The target is an Rpn family recombination-promoting nuclease/putative transposase from Oscillatoriales.

Target sequence: MAANERGHYAIEPLGVELGLWRGSYQNQTQLWLRWWDSQGNLLLTGREQTEIERARTERERQRADIAEQKLEAEARKRVDAIGRLFAKGLDAEEVAEILGMTVEEVRQYAP

Starting minibinder: GSSSSRDSGEEFREFLRQNPQRILDHIKSSDPVSIPDGSSREELIEAFAKFFKEIFRKFGFDISVKEIARELAEELQ

Predicted starting complex, target first:
């Protein structure tokens, strides 16, 4: 069977192709014999797929950590502001108007 | 002449048809075969032969892998 128009050898019973690929794998940049799907897309190895998934999970964890830290910081600022205004003798309605909150939200933090 | 390299190639394809999902799973779990820069045709044949030899041994199919590897190296040249 001749190579196809991609220069790959189709292995029809498996629905994949064999072809040469130049690139870096395990820190070695060279020519490799790689597998491709029937549409000519490179099939990643299990090792490559695991690394992609690990990197994605790490980025998601980092984004979640940052969002949590921001929410915690804003909550601390809100509690502190509410407390200072109550200490000055303002009531919950006044505090809510100043801080742009609902009265219910302000009362959650009342002494 | 009944024992030709074409017979080995058809045996290989028939082997693949019997075990397609198992072989695909093995392929996806394996590292790719390295092809050193400046590899000769014979070095490409050896790389292909090594790859198919491991598959045949794993699945208990014992045919000459060198003829199959030669065919593939010629098709990829």
């Amino acid at each position: 069977m001749a190579a196809n128009e991609r220069g790959h050898y189709a292995i029809e019973p498996l629905g994949v192709e064999l072809g040469l690929w130049r690139g870096s794998y395990q820190n070695q940049t060279q020519l490799w014999l790689r597998w491709w799907d029937s549409q000519g897309n490179l099939l990643l190895t299990g090792r490559e797929q695991t690394e992609i998934e690990r990197a994605r999970t790490e980025r998601e964890r980092q984004r979640a950590d940052i969002a949590e830290q921001k929410l915690e910081a804003e909550a601390r600022k809100r509690v502190d502001a509410i407390g200072r205004l109550f200490a000055k003798g303002l009531d919950a309605e006044e505090v809510a108007e100043i801080l742009g909150m609902t009265v219910e939200e302000v009362r959650q933090y009342a002494p | 002449g009944s024992s030709s390299s074409r017979d080995s190639g058809e045996e290989f394809r028939e082997f693949l048809r019997q075990n397609p999902q198992r072989i695909l799973d093995h392929i996806k779990s394996s590292d790719p075969v390295s092809i050193p820069d400046g590899s000769s045709r014979e070095e490409l044949i050896e790389a292909f032969a090594k790859f198919f030899k491991e598959i045949f041994r794993k699945f208990g199919f014992d045919i000459s892998v060198k003829e199959i590897a030669r065919e593939l190296a010629e098709e990829l040249q």

All structures and binding outcomes here are computed predictions, with no affinity measurements behind them.

## Round 1

What happens with Ile27 to Pro, Pro32 to Phe and Val33 to Ile in the binder? Ile27, in helix 2, touches the target's Trp35. In the following loop, Pro32 meets target Tyr25, Trp32 and Arg34, and Val33 hydrogen-bonds backbone to backbone with target Leu33.

Prediction: A large loss, with no reliable bound arrangement. Proline may disrupt the helix, and removing one may loosen the loop. The starting design remains the current lead.

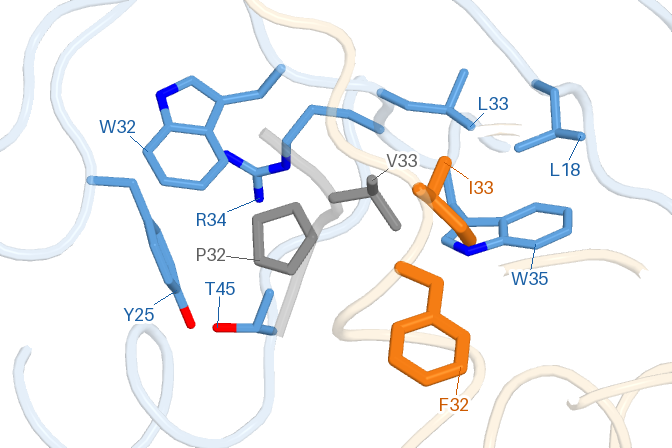
Pro32 to Phe and Val33 to Ile, overlaid on the earlier pose near target Trp32 and Leu33, with old side chains gray, new ones orange and target residues blue. Throughout, dashed lines are the polar contacts of just the one model drawn; the description keeps to bonds found in a majority of the models.

## Round 2

How do Ile27 to Arg and Leu76 to Thr fare? Ile27 rests on target Trp35, and Leu76, in helix 4, on target Tyr9.

Prediction: Essentially no change, so neither is kept. Both contacts survive, and Arg27 also reaches target Leu43; its long hydrocarbon stem may substitute for isoleucine.

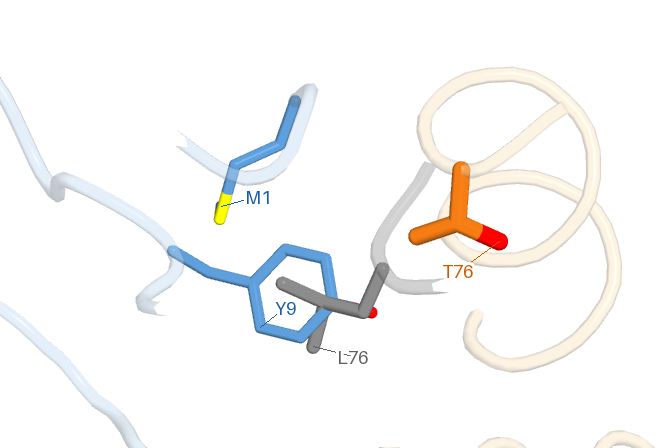
Leu76 to Thr beside target Met1 and Tyr9.

## Round 3

What about Lys28 to Arg, Asp37 to Ala and Leu72 to Ala? Lys28 bonds to target Gly46 through the backbone, loop residue Asp37 forms a salt bridge with target Arg22, and Leu72 touches target Tyr9.

Prediction: The calculation is indifferent, and the current lead stays. Arg28 and Ala72 keep those contacts. The salt bridge disappears, suggesting it is dispensable.

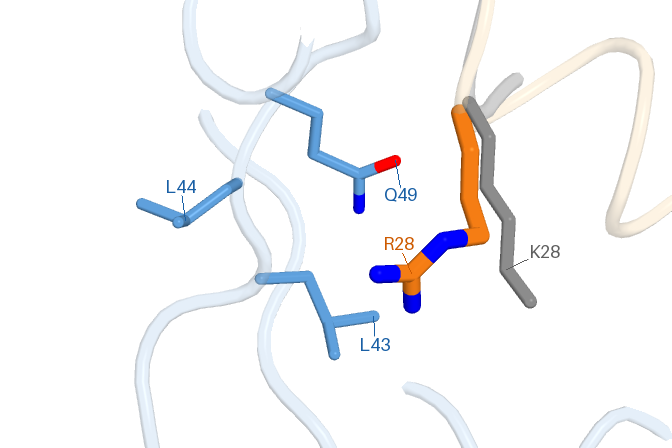
Lys28 to Arg near target Leu43, Leu44 and Gln49.

## Round 4

What follows from Leu16 to Trp, Leu72 to Trp and Glu75 to Val? Leu16, in helix 1, meets target Pro13 and Leu14. Leu72 touches target Tyr9, and Glu75 target Met1, Ala2 and Tyr9.

Prediction: Binding is about level, and nothing is adopted. Trp16 lies against target Ile11 and Leu14, Trp72 loses contact, and Val75 only grazes target Met1. Positions 72 and 75 seem to contribute little.

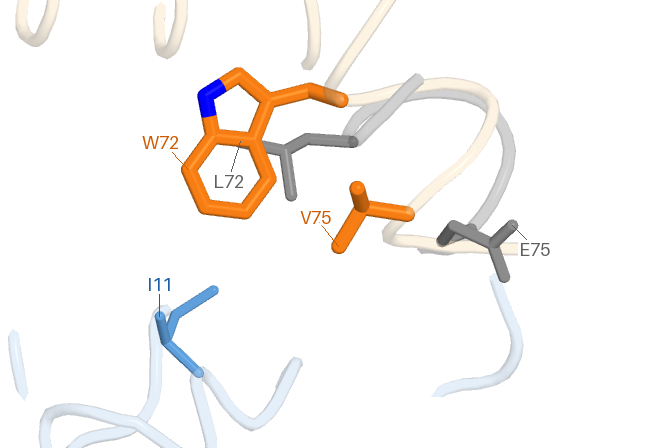
Glu75 to Val and Leu72 to Trp near target Ile11.

## Round 5

How does helix 3 take Ile45 to Leu, Phe48 to Met and Phe51 to Ala? Ile45 has no lasting contact, Phe48 touches target Leu33, and Phe51 target Trp35.

Prediction: A gain, and this becomes the current lead. Met48 spans target Tyr9, Leu18 and Leu33, while Leu45 stays clear. Ala51 skims target Trp35, and binder Phe52 now reaches that residue and target Ile11. Shedding two rigid rings may let the helix settle closer.

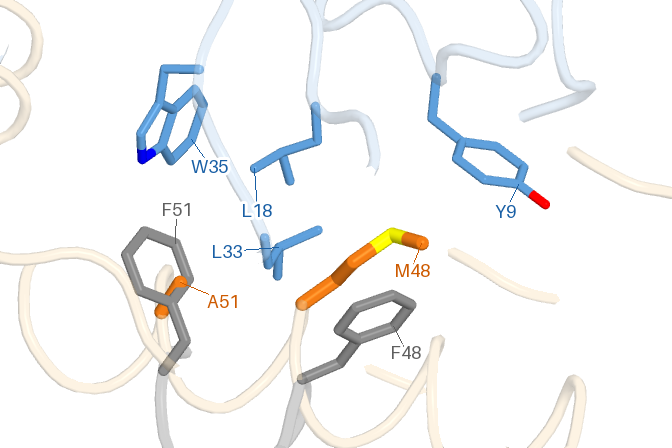
Phe48 to Met and Phe51 to Ala among target Tyr9, Leu18, Leu33 and Trp35.

## Round 6

What do Ile27 to Glu and Glu75 to Lys do? Ile27 lies on target Trp35, while Glu75 now has no steady partner.

Prediction: Binding is much weaker, so both are dropped. Glu27 still meets target Trp35, and Lys75 touches target Gly7. Arginine was tolerated at 27, so the trouble may be a short acidic side chain against the ring, though Lys75 could contribute.

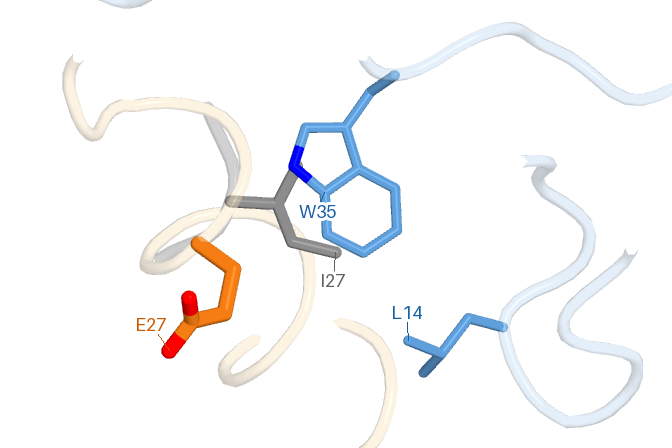
Ile27 to Glu beside target Leu14 and Trp35.

## Round 7

What comes of Ile35 to Asp and Leu76 to Lys? Loop residue Ile35 contacts target Leu20, Leu31 and Leu33, with a backbone bond to Leu31. Leu76 touches target Met1.

Prediction: The pair is strongly disfavored and discarded. No dependable pose emerges, plausibly because burying aspartate among leucines strips away its water without compensation.

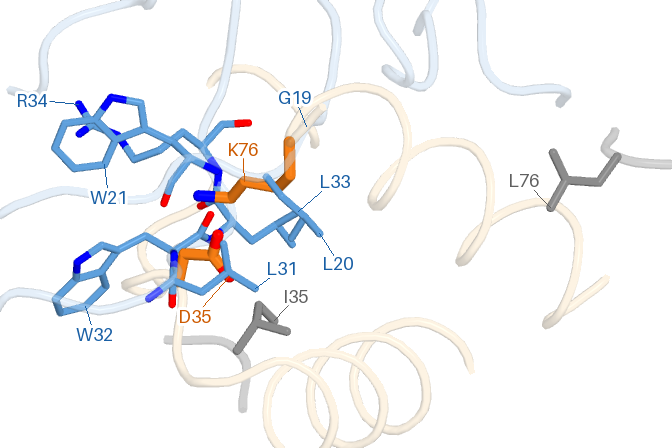
Ile35 to Asp and Leu76 to Lys, overlaid on the earlier pose, with target Leu20, Leu31 and Leu33.

## Round 8

How do Leu16 to Met, Asp37 to Glu and Phe52 to Tyr compare? Leu16 touches target Pro13 and Leu14, Asp37 pairs with target Arg22, and Phe52 meets target Ile11, Leu14 and Trp35.

Prediction: A near tie leaves the current lead in place. Met16 adds target Ile11, and Glu37 keeps the bridge. Tyr52 retains only Ile11, but binder Ile55 picks up target Trp35, perhaps compensating.

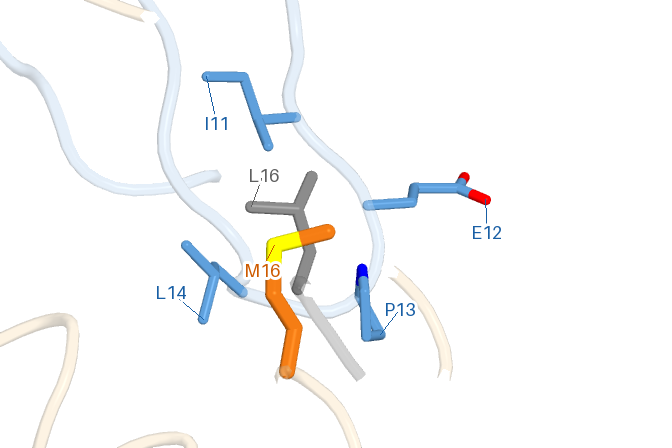
Leu16 to Met beside target Ile11, Pro13 and Leu14.

## Round 9

What results from Asp37 to Lys, Ala51 to Asp and Phe52 to Glu? Asp37 pairs with target Arg22, Ala51 grazes target Trp35, and Phe52 covers target Ile11, Leu14 and Trp35.

Prediction: A large loss, and none is retained. The binder shifts, Lys37 and Asp51 lack steady partners, and Glu52 touches target Met1 instead. Two acids probably suit the nonpolar patch poorly, and target Arg22 may repel lysine.

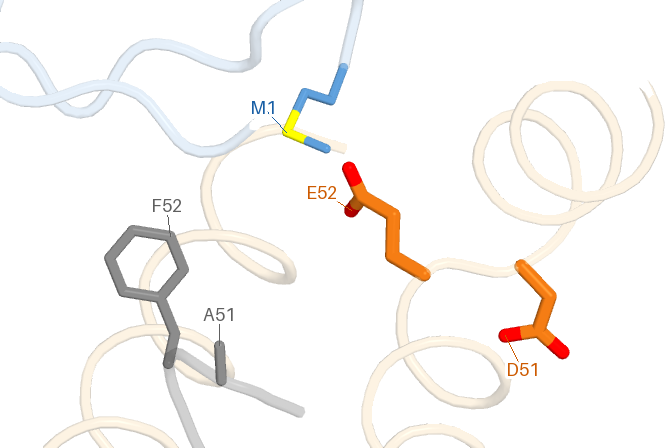
Phe52 to Glu and Ala51 to Asp, with target Met1.

## Round 10

Where do Asp7 to Ala and Ile35 to Val lead? Asp7, in the opening loop, has no steady contact. Ile35 sits among target Leu20, Leu31 and Leu33.

Prediction: This design binds better and becomes the current lead. Val35 keeps target Leu20, Leu33 and the backbone bond to Leu31, while Ala7 stays clear. Valine suits an extended backbone, but the contacts do not explain the gain.

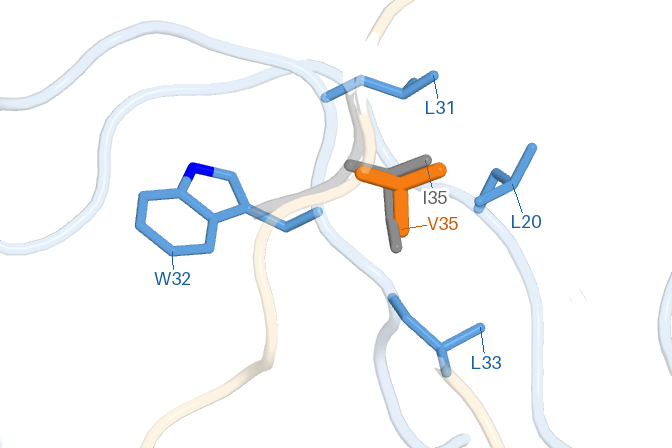
Ile35 to Val among target Leu20, Leu31 and Leu33.

## Round 11

What is the effect of Lys28 to Arg, Asp37 to Glu and Leu44 to Asp? Lys28 bonds to target Gly46, Asp37 pairs with target Arg22, and Leu44, in helix 3, touches target Tyr9.

Prediction: Binding is far weaker, and the set is dropped. Arg28 and Glu37 preserve their interactions and were tolerated earlier. Suspicion falls on Asp44, which gives up nonpolar contact with Tyr9 and just brushes target Leu20.

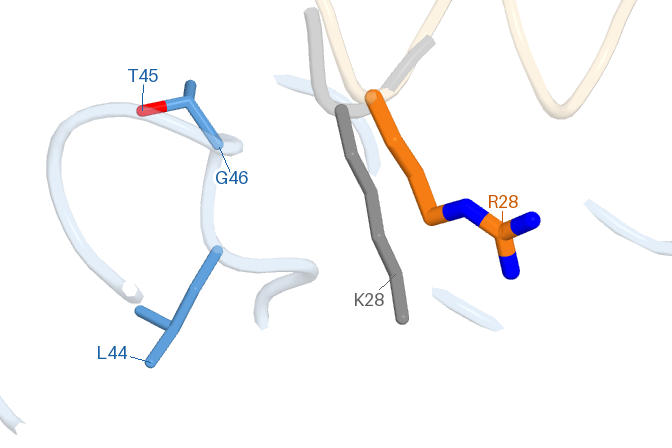
Lys28 to Arg near target Leu44, Thr45 and Gly46.

## Round 12

How do Arg41 to Val, Met48 to His and Gln77 to Val perform? All three original residues touch target Met1, terminal Gln77 also through a backbone bond. Met48 additionally meets target Tyr9, Leu18 and Leu33.

Prediction: A loss, so the current lead holds. All three leave Met1. His48 keeps its other partners, but its polar ring may suit the leucines less well.

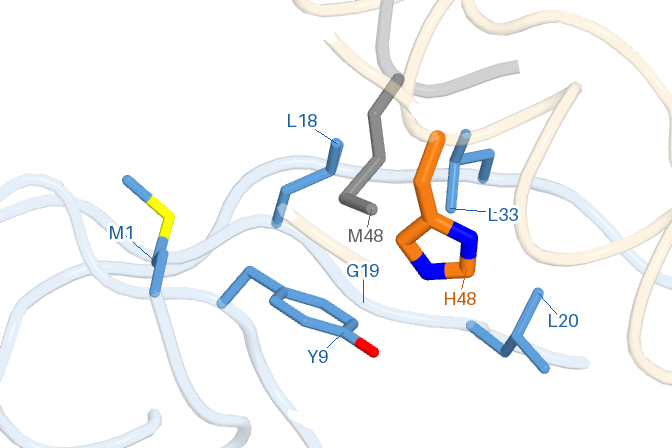
Met48 to His among target Met1, Tyr9, Leu18 and Leu33.

## Round 13

What happens with Lys28 to Gln, Leu76 to Val and Gln77 to Val? Lys28 bonds to target Gly46. Leu76 touches target Met1 and Tyr9 and shares a backbone bond with target Ala2, while Gln77 bonds to Met1.

Prediction: The calculation disfavors these, and they are left behind. Gln28 keeps its bond, but Val76 only grazes the target and Val77 disengages. Losing backbone bonds to the target's first residues is a likely cost.

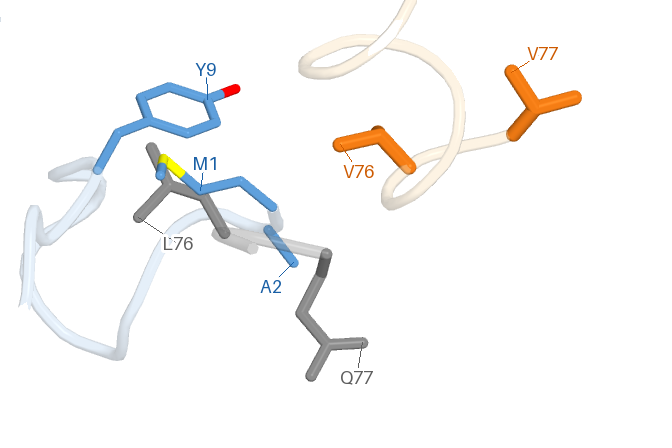
Leu76 to Val and Gln77 to Val near target Met1, Ala2 and Tyr9.

## Round 14

What about Leu24 to Tyr, Val35 to Lys and Leu76 to Phe? Leu24, in helix 2, touches target Val16. Val35 meets target Leu20 and Leu33, and Leu76 target Met1, Ala2 and Tyr9.

Prediction: This variant binds much worse and is set aside. Tyr24 keeps its partner, and Phe76 trades target Tyr9 for Ile11. Lys35 keeps its backbone bond but loses target Leu33; as in round 7, charge among the leucines is suspect.

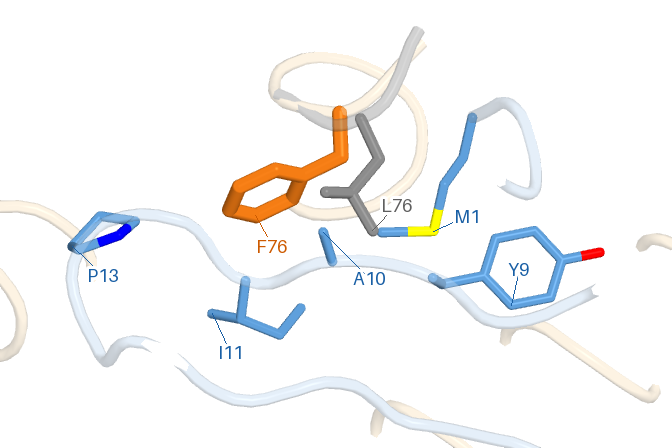
Leu76 to Phe near target Met1, Tyr9 and Ile11.

## Round 15

What follows from Ser34 to Pro, Arg41 to Glu and Glu75 to Met? Loop residue Ser34 touches target Trp32, Arg41 touches target Met1, and Glu75 has no steady contact.

Prediction: Binding is stronger, and all three enter the current lead. Pro34 stays on Trp32, Glu41 adds a hydrogen bond to Met1's backbone, and Met75 skims target Pro13. A stiffer loop and the new bond could both help.

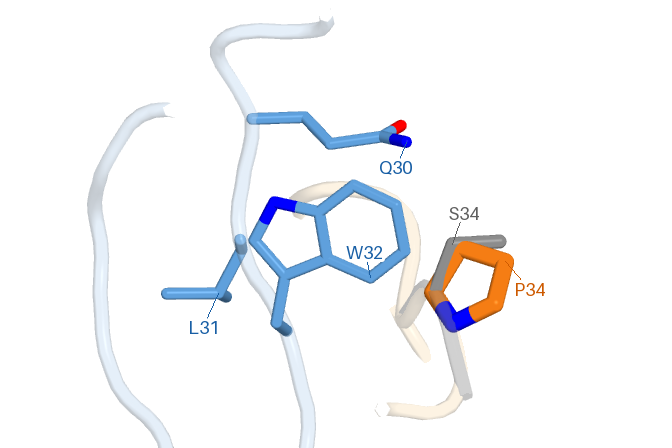
Ser34 to Pro beside target Gln30, Leu31 and Trp32.

## Round 16

How do Lys28 to Arg, Leu45 to Phe and Leu76 to Trp fare? Lys28 touches target Thr45 and bonds to Gly46. Leu45 meets target Met1, and Leu76 target Met1, Ala2 and Tyr9.

Prediction: A loss, and none carries forward. Arg28 loses Thr45, Phe45 moves to Tyr9, and Trp76 bonds to target Ala10's backbone. Binder positions 41, 44, 45 and 76 all stop packing against Met1, which the larger rings may displace.

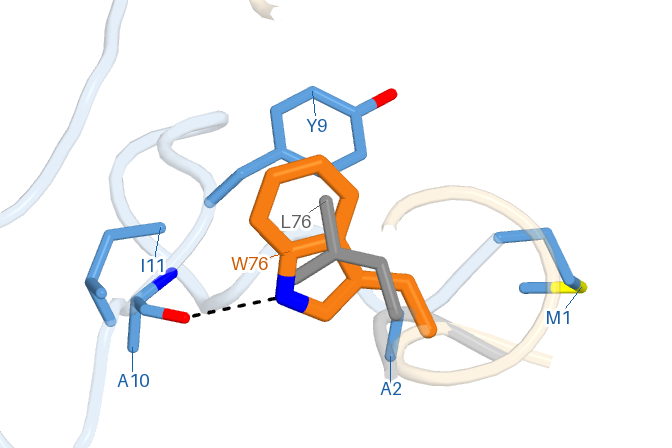
Leu76 to Trp near target Met1, Tyr9, Ala10 and Ile11.

## Round 17

What do Gly1 to Ser, Ser30 to Thr and Asp37 to Glu do? Of these loop residues, Gly1 has no steady contact, Ser30 grazes target Thr45, and Asp37 pairs with target Arg22.

Prediction: No appreciable change, so the current lead stands. Ser1 stays free, Thr30 also brushes target Trp35, and Glu37 keeps the bridge. These conservative changes probably leave the chemistry much as it was.

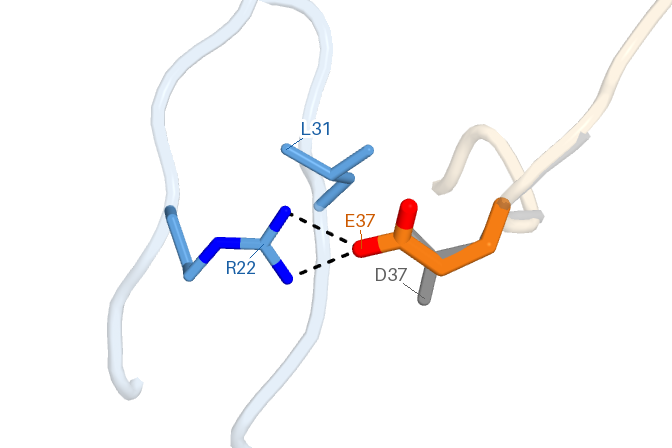
Asp37 to Glu beside target Arg22 and Leu31.

## Round 18

What comes of Arg6 to Glu and Asp37 to Glu? Arg6, in the opening loop, has no lasting partner, and Asp37 pairs with target Arg22.

Prediction: Binding is about the same, and neither is adopted. Glu6 remains off the interface, and either acid at 37 can apparently reach Arg22.

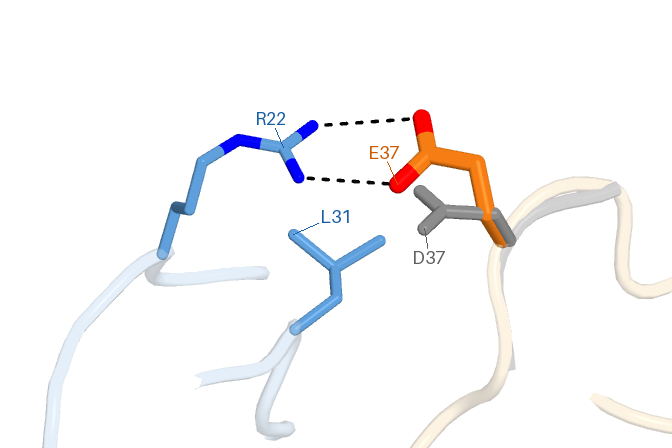
Asp37 to Glu with target Arg22 and Leu31.

## Round 19

What results from Pro34 to Leu, Met48 to Ala and Leu76 to Tyr? Pro34 touches target Trp32, Met48 spans target Met1, Tyr9, Leu18 and Leu33, and Leu76 meets target Met1, Ala2 and Tyr9.

Prediction: This design binds worse and is not kept. Leu34 adds target Gln30, and Tyr76 trades Tyr9 for target Ala10 and Ile11. Ala48 scarcely reaches the two leucines, probably leaving a gap that methionine filled.

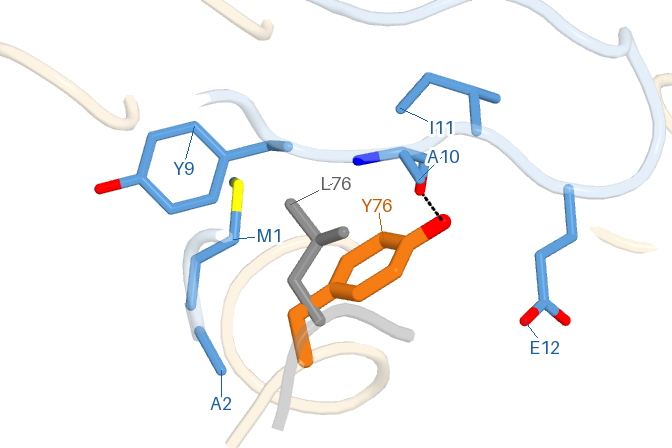
Leu76 to Tyr near target Met1, Ala2, Ala10 and Ile11.

## The final design

The best design comes from round 15, includes the changes of rounds 5 and 10, and is predicted to bind far better than the start.

Final sequence: GSSSSRASGEEFREFLRQNPQRILDHIKSSDPVPVPDGSSEEELLEAMAKAFKEIFRKFGFDISVKEIARELAEMLQ

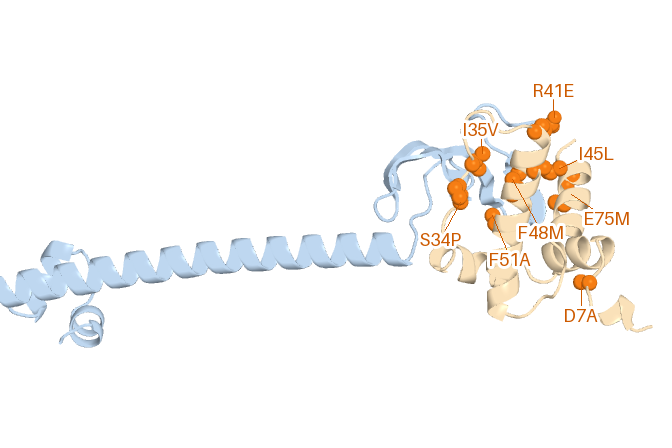
The final complex, with the target pale blue, the binder pale orange and side chains that differ from the start as orange spheres.

## What this target wants

The predictions favor a binder loop that pairs with the target's strand, through backbone bonds from positions 33 and 35 to target Leu33 and Leu31. Binder Pro32 and Pro34 lie against target Trp32, and position 35 suits a compact nonpolar residue such as valine. Binder Asp31 pairs with target Arg47 and Tyr25, though it was never varied; the salt bridge at 37 appears optional.

Elsewhere, the calculations favor mostly nonpolar side chains. Binder Leu16, Ile23, Leu24 and Ile27 cover target Pro13, Leu14, Val16 and Trp35. Helix 3 offers leucine at 44, flexible methionine at 48, small alanine at 51 and an aromatic ring at 52. Binder Glu41, Leu44, Leu45, Met48 and Leu76 gather around target Met1.

Because changes came in groups, individual blame is uncertain. Still, the predictions argue against charge at 35, acids at 27, 44, 51 and 52, proline in helix 2, histidine or alanine at 48, and aromatic rings at 76.